Q: The target is a beta-ketoacyl synthase N-terminal domain-containing protein from Paenibacillus: MKTELTFNVLYSGTRSGGENQSLVDIAIAQMEANRQWLTDLDVLVLCHHANTSHAERNCAKIRRALDLLDTLPLTLGHSGSQAFSHALSLLEWLMSGGEYRRAVCILADEEFGQNGLPLPVQENPLSIIEIMPL

The starting nanobody is: QVQLQESGGGLVQPGGSLRLSCAASGSISGINIMGWYRQPPGKQREWVATIRRRDRKKYADSVKGRFAISRDNAKNTVYLQMNDLKPEDTAVYYCNARDNLDVSWGQGTQVTVSS

This is the structural model for those sequences.
């Protein structure tokens, strides 16, 4: 049985192409400054266009930096622009059982080189979205 | 590798109480979440209760107010106190433990509530 979801945009911004700070590091800074967003968090979702291994390391970095090790990590990197839609589909199923009631999804659409540093691009959008069952 | 052993199940009359135990052993240092699930006869396994870091607890609506989850870190044991038991609480109860994405399950303990 699926459940209907609501979502609330907590943060929306961009990183200019000349900046060295990754979108993941910007997300950590925003969430650290707004710790009320992390209250009773059950699932942390990272939607990342880059390769899966890099996305998983970044999700772990976020969880460790923000003391969220008791959240369920979900990484969605393989879908590109459809990653958020896939995340919502998984959350509809996951939240139908009642155990998971609050998720935060980080949409960090940037690519990384082999050295693990973000590739220079013009602008990279970052969104942080709260997702809950209706 | 984590090993989980449930105990404390049995036969009880409606309105009665039972306390389930789940002892964890092995590589337990990374466990962040422990919980209880149950599988009623002929139905799929369903979530019952979870305990997280800093004793953050959650319960399924069907058991809220009647069941209480707790843990004893010295014994690496999680408990489920079940009060005011009803026939619909009849199920095999499973403990689980989560270390990031790694989930370990116990073998289950039968609880039967029969008038």
């Amino acid at each position: 049985m699926k459940t209907e979801l609501t979502f609330n945009v907590l943060y929306s911004g961009t990183r200019s192409g000349g900046e060295n700070q990754s979108l993941v590091d910007i997300a950590i800074a925003q969430m650290e400054a707004n710790r009320q967003w992390l209250t009773d968090l059950d699932v942390l979702v990272l939607c990342h266009h880059a390769n899966t291994s890099h996305a998983e390391r970044n999700c772990a970095k976020i969880r460790r930096a923000l003391d969220l090790l008791d959240t369920l990590p979900l990484t969605l990197g393989h879908s590109g622009s459809q990653a958020f839609s896939h995340a919502l589909s998984l959350l509809e199923w996951l939240m139908s059982g009642g155990e998971y009631r609050r998720a935060v999804c980080i949409l960090a659409d940037e690519e990384f080189g082999q050295n693990g540093l973000p590739l220079p691009v013009q602008e990279n959008p970052l969104s942080i979205i709260e997702i809950m069952p209706l | 590798q984590v090993q989980l052993q449930e105990s404390g199940g049995g036969l009880v009359q409606p309105g009665g109480s039972l306390r389930l135990s789940c002892a964890a052993s092995g590589s337990i240092s990374g466990i962040n979440i422990m919980g209880w699930y149950r599988q009623p006869p002929g139905k799929q396994r369903e979530w019952v209760a979870t305990i997280r870091r800093r004793d953050r607890k959650k319960y399924a609506d069907s058991v809220k107010g009647r069941f209480a989850i707790s843990r004893d870190n010295a014994k690496n044991t999680v408990y489920l106190q079940m009060n005011d038991l009803k026939p619909e609480d009849t199920a095999v109860y499973y403990c689980n433990a989560r270390d990031n994405l790694d989930v370990s399950w116990g073998q289950g303990t039968q609880v039967t509530v029969s008038s």

A: All structures and binding changes discussed here are computed predictions, not laboratory measurements.

Q: Numbering sequentially along each chain, is the binder mutation p.Lys58Tyr likely to harm binding?

A: Yes, likely very harmful. In CDR2, Lys58 forms a salt bridge with target Asp42. Tyrosine replaces that charge with a bulky ring that may fit poorly, and the mutant has no reliable binding pose.

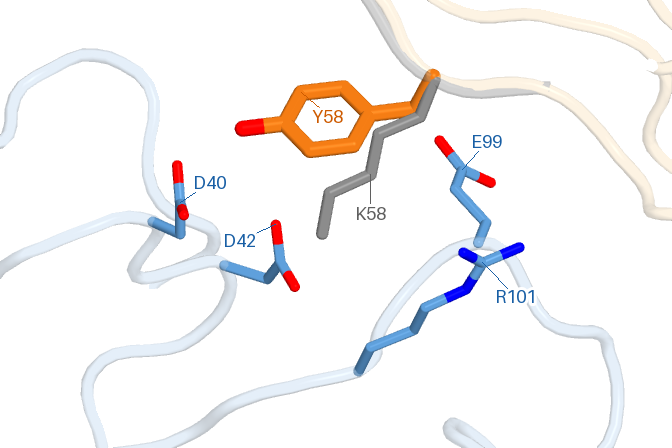
p.Lys58Tyr overlaid on the reference pose near target Asp42 and Arg101, with the old side chain gray, the new orange and target residues blue. Here and below, any dashes link polar atoms that lie close in one sampled model; the discussion ignores those that don't recur across predictions.

Q: Characterise the effect of p.Arg52Tyr + p.Arg56Tyr + p.Tyr59Phe.

A: Strongly unfavourable: predicted binding suffers, and the pose becomes uncertain. Both CDR2 arginines pair with target Asp42, and Arg56 also with Asp40 and Asp70. Binder Tyr59 bonds to target Arg101 through its backbone, which phenylalanine retains, so the lost charges are the likelier cause.

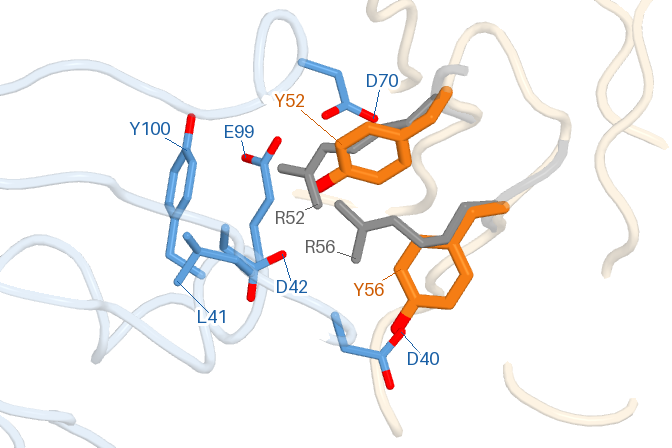
p.Arg52Tyr + p.Arg56Tyr overlaid near target Asp40, Asp42 and Asp70.

Q: Identify the impact of p.Lys58Arg on binding strength.

A: Predicted strength increases. Arginine keeps the bridge to target Asp42, adds a hydrogen bond to the Asp40 backbone and lies against Arg101 despite their like charges. Its broad, flat guanidinium group probably allows these extra contacts. This mutant becomes the reference, the design that further mutations build on.

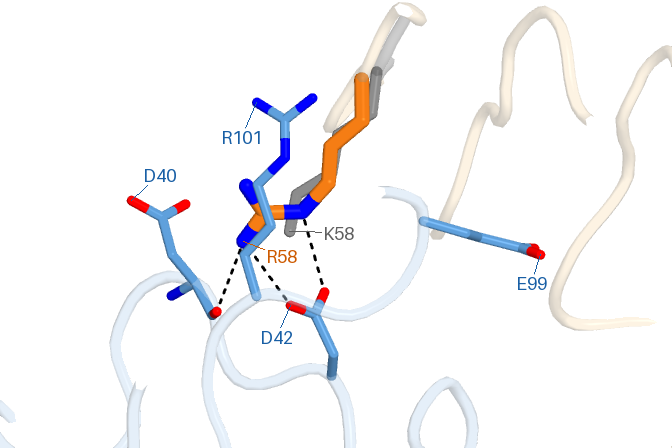
p.Lys58Arg beside target Asp40, Asp42 and Arg101.

Q: Tell me if p.Arg52Gly + p.Arg56Gln + p.Asn100Gln compromises binding.

A: Yes, predicted binding is severely compromised, with no dependable pose. Two charges facing target Asp42 disappear, a plausible cause, although lengthening CDR3 Asn100 may also disturb its hydrogen bond to target Arg63.

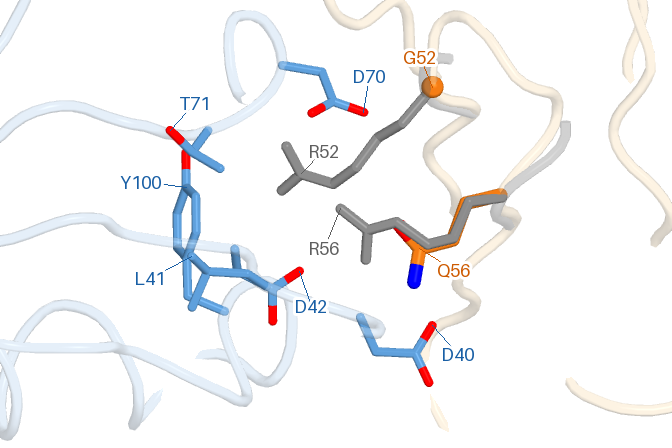
p.Arg52Gly + p.Arg56Gln overlaid near target Asp40, Asp42 and Asp70.

Q: Is p.Lys57Thr likely to be harmful?

A: No, likely neutral. Neither residue at this CDR2 position steadily contacts the target. Binder Thr50 loses its hydrogen bond to target Glu99 without evident cost. The reference keeps Lys57.

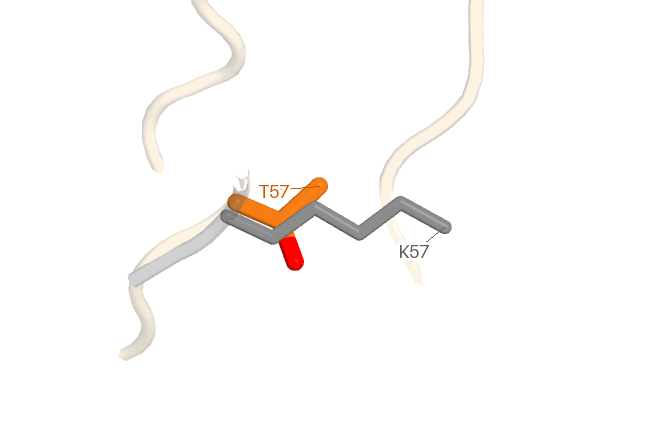
p.Lys57Thr, with no target residue close enough to draw.

Q: How would you characterise p.Arg58Thr + p.Arg98Asn + p.Leu101Arg?

A: Very unfavourable for modelled binding. In the reference, Arg58 pairs with target Asp42, while in CDR3 Arg98 hydrogen-bonds to target Tyr100 and Leu101 rests against target Pro73. The mutant cannot be placed reliably, and no single mutation can take the blame.

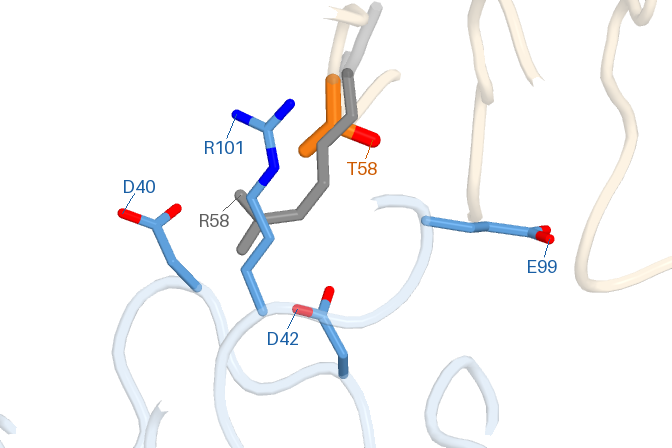
p.Arg58Thr with target Asp40, Asp42 and Arg101.

Q: What does p.Arg52Lys do to binding strength?

A: Predicted strength decreases. Lysine still pairs with target Asp42 and touches Asp70, but loses arginine's hydrogen bond to the Asp70 backbone. Binder Arg56 also loses its packing against target Asp40 and its bond to the Leu41 backbone. Here arginine seems to supply more than charge.

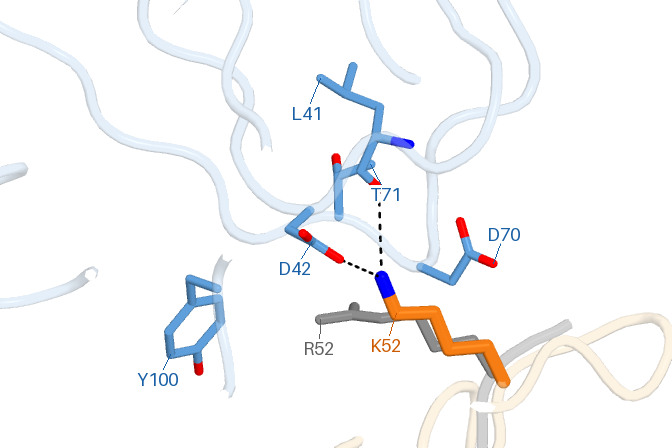
p.Arg52Lys beside target Asp42 and Asp70.

Q: Does p.Arg98Leu compromise binding?

A: Yes, expected binding falls sharply, leaving no trustworthy pose. Leucine cannot reproduce the arginine side chain's hydrogen bond to target Tyr100, and it removes a positive charge near an acidic surface. Either loss could matter.

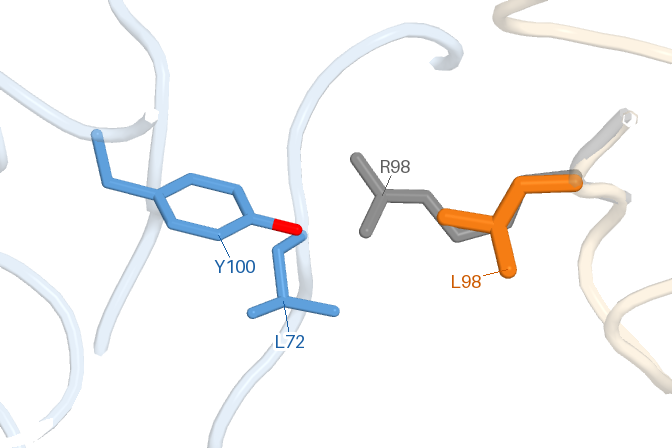
p.Arg98Leu overlaid near target Leu72 and Tyr100.

Q: Is p.Ile33Val + p.Asn100Gly likely to harm binding?

A: No, likely beneficial. In CDR1, valine preserves isoleucine's packing against target Asp70. Glycine gives up the hydrogen bond to target Arg63 and only grazes Arg63, Leu72 and Pro73. Binder Lys64 also no longer sits near the like-charged target Arg101, but the contacts do not clearly explain the gain. Both mutations enter the reference.

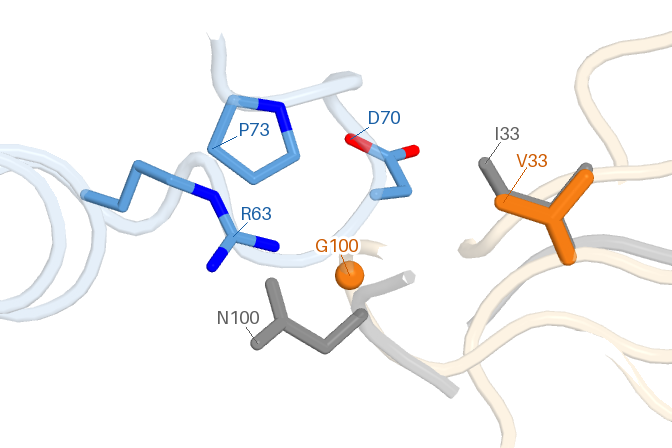
p.Ile33Val + p.Asn100Gly with target Arg63, Asp70 and Pro73.

Q: Characterise the effect of p.Asn32Thr + p.Arg52Lys + p.Leu101Ala.

A: Favourable: predicted binding improves, and all three are carried forward. In CDR1, Thr32 keeps asparagine's packing and adds hydrogen bonds to target Asp70 and the Leu69 backbone. Lys52 maintains the bridge to target Asp42, while Ala101 keeps contact with target Pro73 but leaves Leu72.

Binder Arg53 gains a salt bridge to target Asp70 and a bond to the Asp67 backbone, though binder Lys64 again approaches target Arg101. The richer network around Asp70 may explain the gain. Since p.Arg52Lys alone is unfavourable in the earlier reference, it may simply be tolerated here.

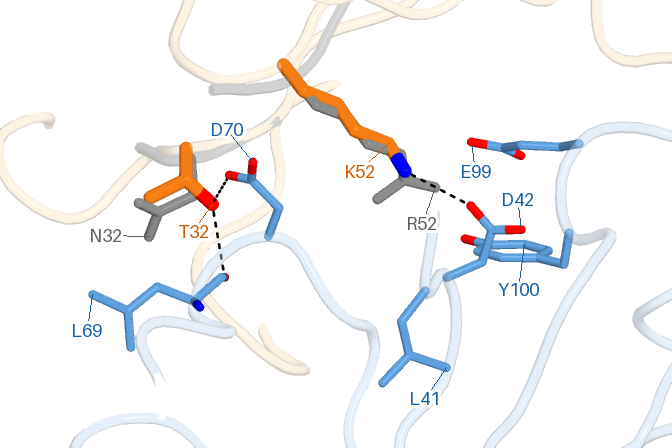
p.Asn32Thr + p.Arg52Lys with target Asp42, Leu69 and Asp70.

Q: Identify the impact of p.Arg56Phe + p.Tyr59Ile.

A: Predicted strength is essentially unaffected, so the reference stands. The salt bridge to target Asp40 and the backbone bond to target Arg101 give way to glancing contacts, and binder Arg53 loses its bond to the target's Asp67 backbone. These interactions appear dispensable in this setting.

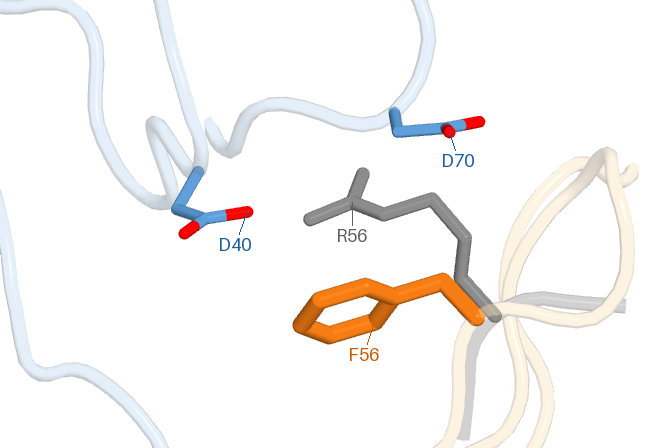
p.Arg56Phe beside target Asp40 and Asp70.

Q: Tell me if p.Thr32Asn + p.Arg58Glu compromises binding.

A: Yes, computed binding is badly compromised, and no convincing pose emerges. Glutamate puts a negative charge where arginine pairs with target Asp42 and bonds to the Glu99 backbone, suggesting repulsion. Reverting Thr32 may also cost its hydrogen bonds to target Leu69 and Asp70.

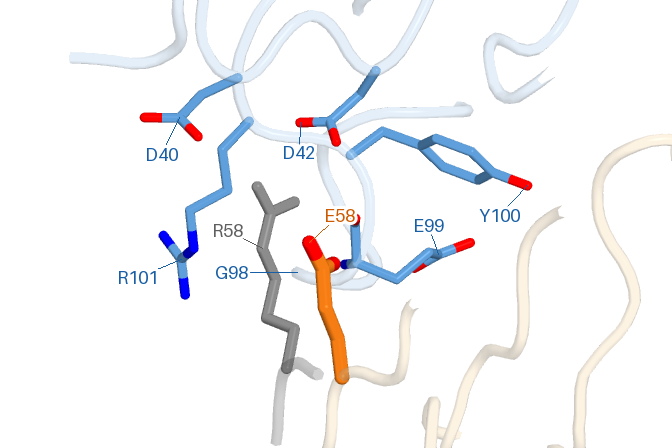
p.Arg58Glu with target Asp40, Asp42 and Glu99.

Q: Is p.Arg53Met + p.Gly100Asp + p.Val103Ile likely to be harmful?

A: Yes, likely harmful. In CDR2, Met53 lies against target Leu69 and Asp70 and bonds to the latter through its own backbone, but lacks arginine's bridges to Asp67 and Asp70. The binder also loses contacts from Thr32 to target Asp70, Thr50 to target Glu99 and Ala101 to target Pro73. A new bridge from Asp100 to target Arg63 apparently cannot compensate. Binder position 103 makes no steady contact either way.

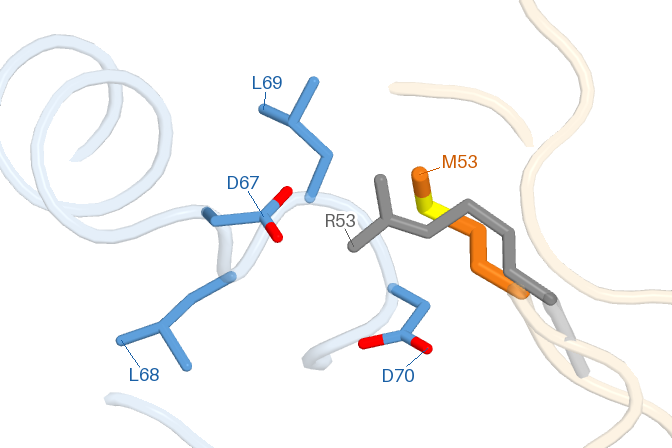
p.Arg53Met beside target Asp67, Leu69 and Asp70.

Q: How would you characterise p.Arg58Asn?

A: Neutral: predicted binding is about the same, and Arg58 stays. Asparagine loses the bonds to target Asp42 and Glu99 and merely brushes Arg101. The contacts do not explain this tolerance, but a positive charge here is evidently optional in this reference.

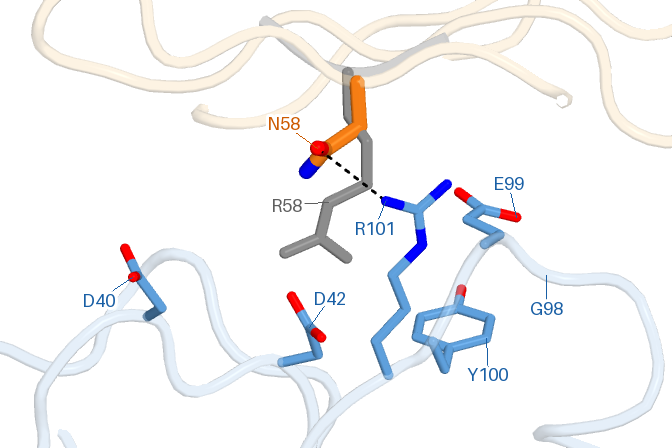
p.Arg58Asn with target Asp42, Glu99 and Arg101.

Q: What is the impact of p.Ala101Ser on binding strength?

A: Expected strength is unaffected. Both small side chains sit against target Pro73, and serine's hydroxyl finds no new partner on the target. The reference keeps alanine.

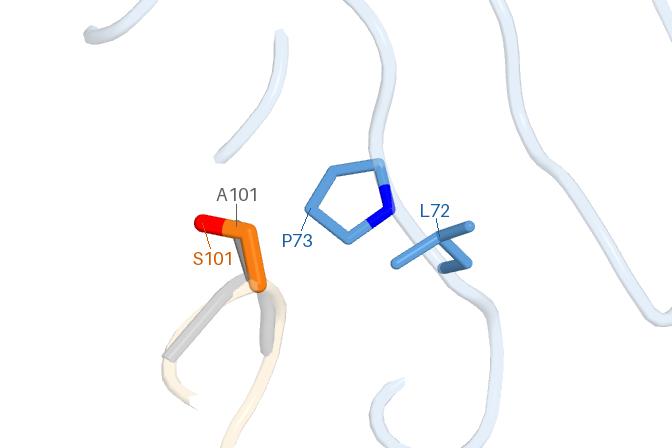
p.Ala101Ser beside target Leu72 and Pro73.

Q: Does p.Arg54Asn + p.Arg56Gln + p.Arg58Gly compromise binding?

A: Yes, predicted binding drops steeply, with no settled pose. These CDR2 arginines bridge to target Asp67, Asp40 and Asp42, respectively. Positions 56 and 58 each tolerate losing their charge in other mutants, so the cause may be cumulative charge loss, Arg54 itself or glycine's flexibility.

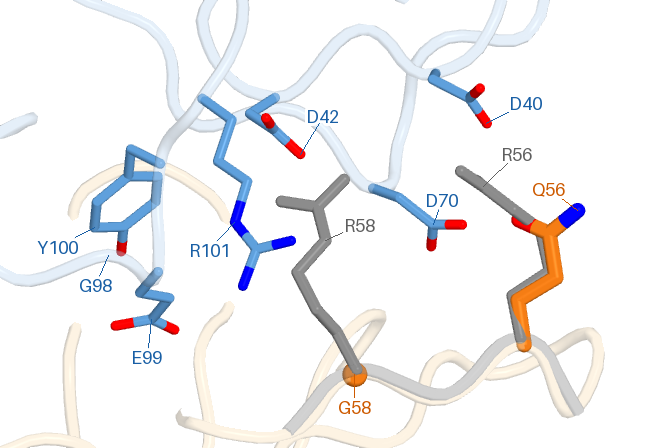
p.Arg56Gln + p.Arg58Gly overlaid near target Asp40 and Asp42.

Q: Is p.Thr50Val + p.Lys52Gln likely to harm binding?

A: Yes, likely very harmful, and the binder's placement becomes unreliable. Valine lacks the hydroxyl that bonds to target Glu99, and glutamine lacks the charge that pairs with target Asp42. Because the Thr50 bond also disappears in a neutral mutant, losing Lys52 is the stronger suspect.

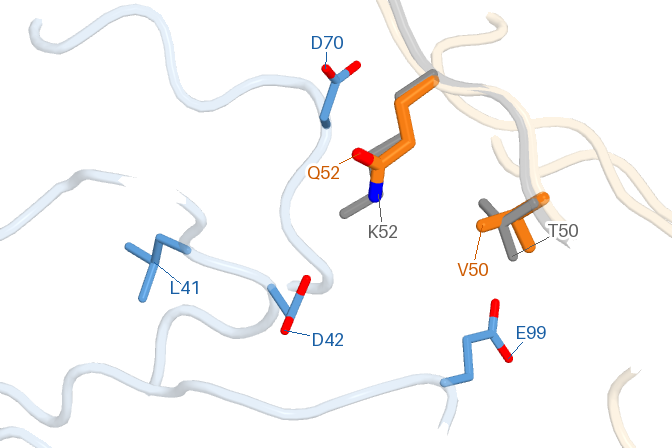
p.Thr50Val + p.Lys52Gln overlaid near target Asp42, Asp70 and Glu99.

Q: Characterise the effect of p.Thr50Asn + p.Arg58Asp + p.Gly100Asp.

A: Strongly unfavourable: modelled binding suffers, without a credible pose. Asp58 probably repels target Asp42, arginine's former partner. Asn50 may disturb the bond to target Glu99, and Asp100 adds another negative charge where glycine only skims the target. Their effects cannot be separated.

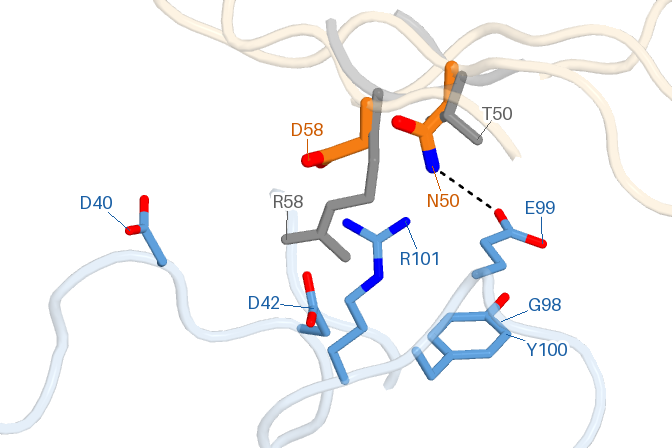
p.Thr50Asn + p.Arg58Asp with target Asp42, Glu99 and Arg101.

Q: Which design comes out best overall?

A: The one carrying p.Asn32Thr + p.Ile33Val + p.Arg52Lys + p.Lys58Arg + p.Asn100Gly + p.Leu101Ala, which has a confidently modelled interface and far better predicted binding than the start: QVQLQESGGGLVQPGGSLRLSCAASGSISGITVMGWYRQPPGKQREWVATIKRRDRKRYADSVKGRFAISRDNAKNTVYLQMNDLKPEDTAVYYCNARDGADVSWGQGTQVTVSS

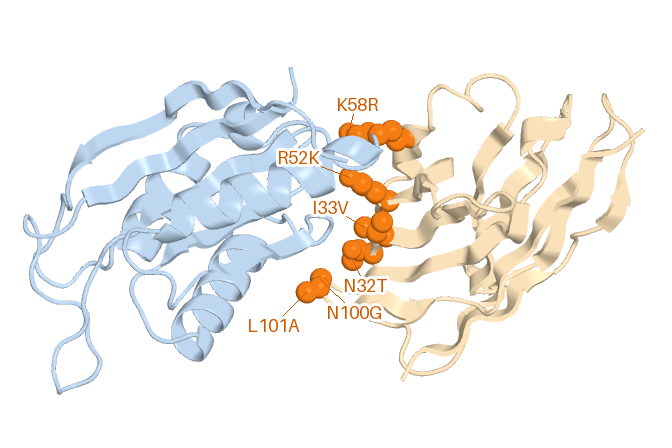
The final complex, with the target pale blue, the binder pale orange and side chains that differ from the start as orange spheres.

Q: What does this target want from a binder?

A: The predictions favor a positive CDR2 facing the target's acidic loops: Lys52 and Arg58 at target Asp42, Arg53 and Arg54 at target Asp67, and the more replaceable Arg56 at target Asp40. Around target Asp70, they favor Arg53's charge, a hydrogen-bonding Thr32 and a compact hydrophobic Val33.

In CDR3, they favor Arg98, which in the final model bonds to the backbone of target Asp70 and Thr71, and accept small residues at 100 and 101 near target Pro73. Binder Tyr37, Trp47 and Thr50 meet target Glu99, though the first two, both framework residues, remain untested.

The predictions argue against leucine at binder position 98 and tyrosine at 58. On the less direct evidence of combined mutations, they also disfavor an acid at 58, an uncharged residue at 52 or 53, and removing several CDR2 charges at once.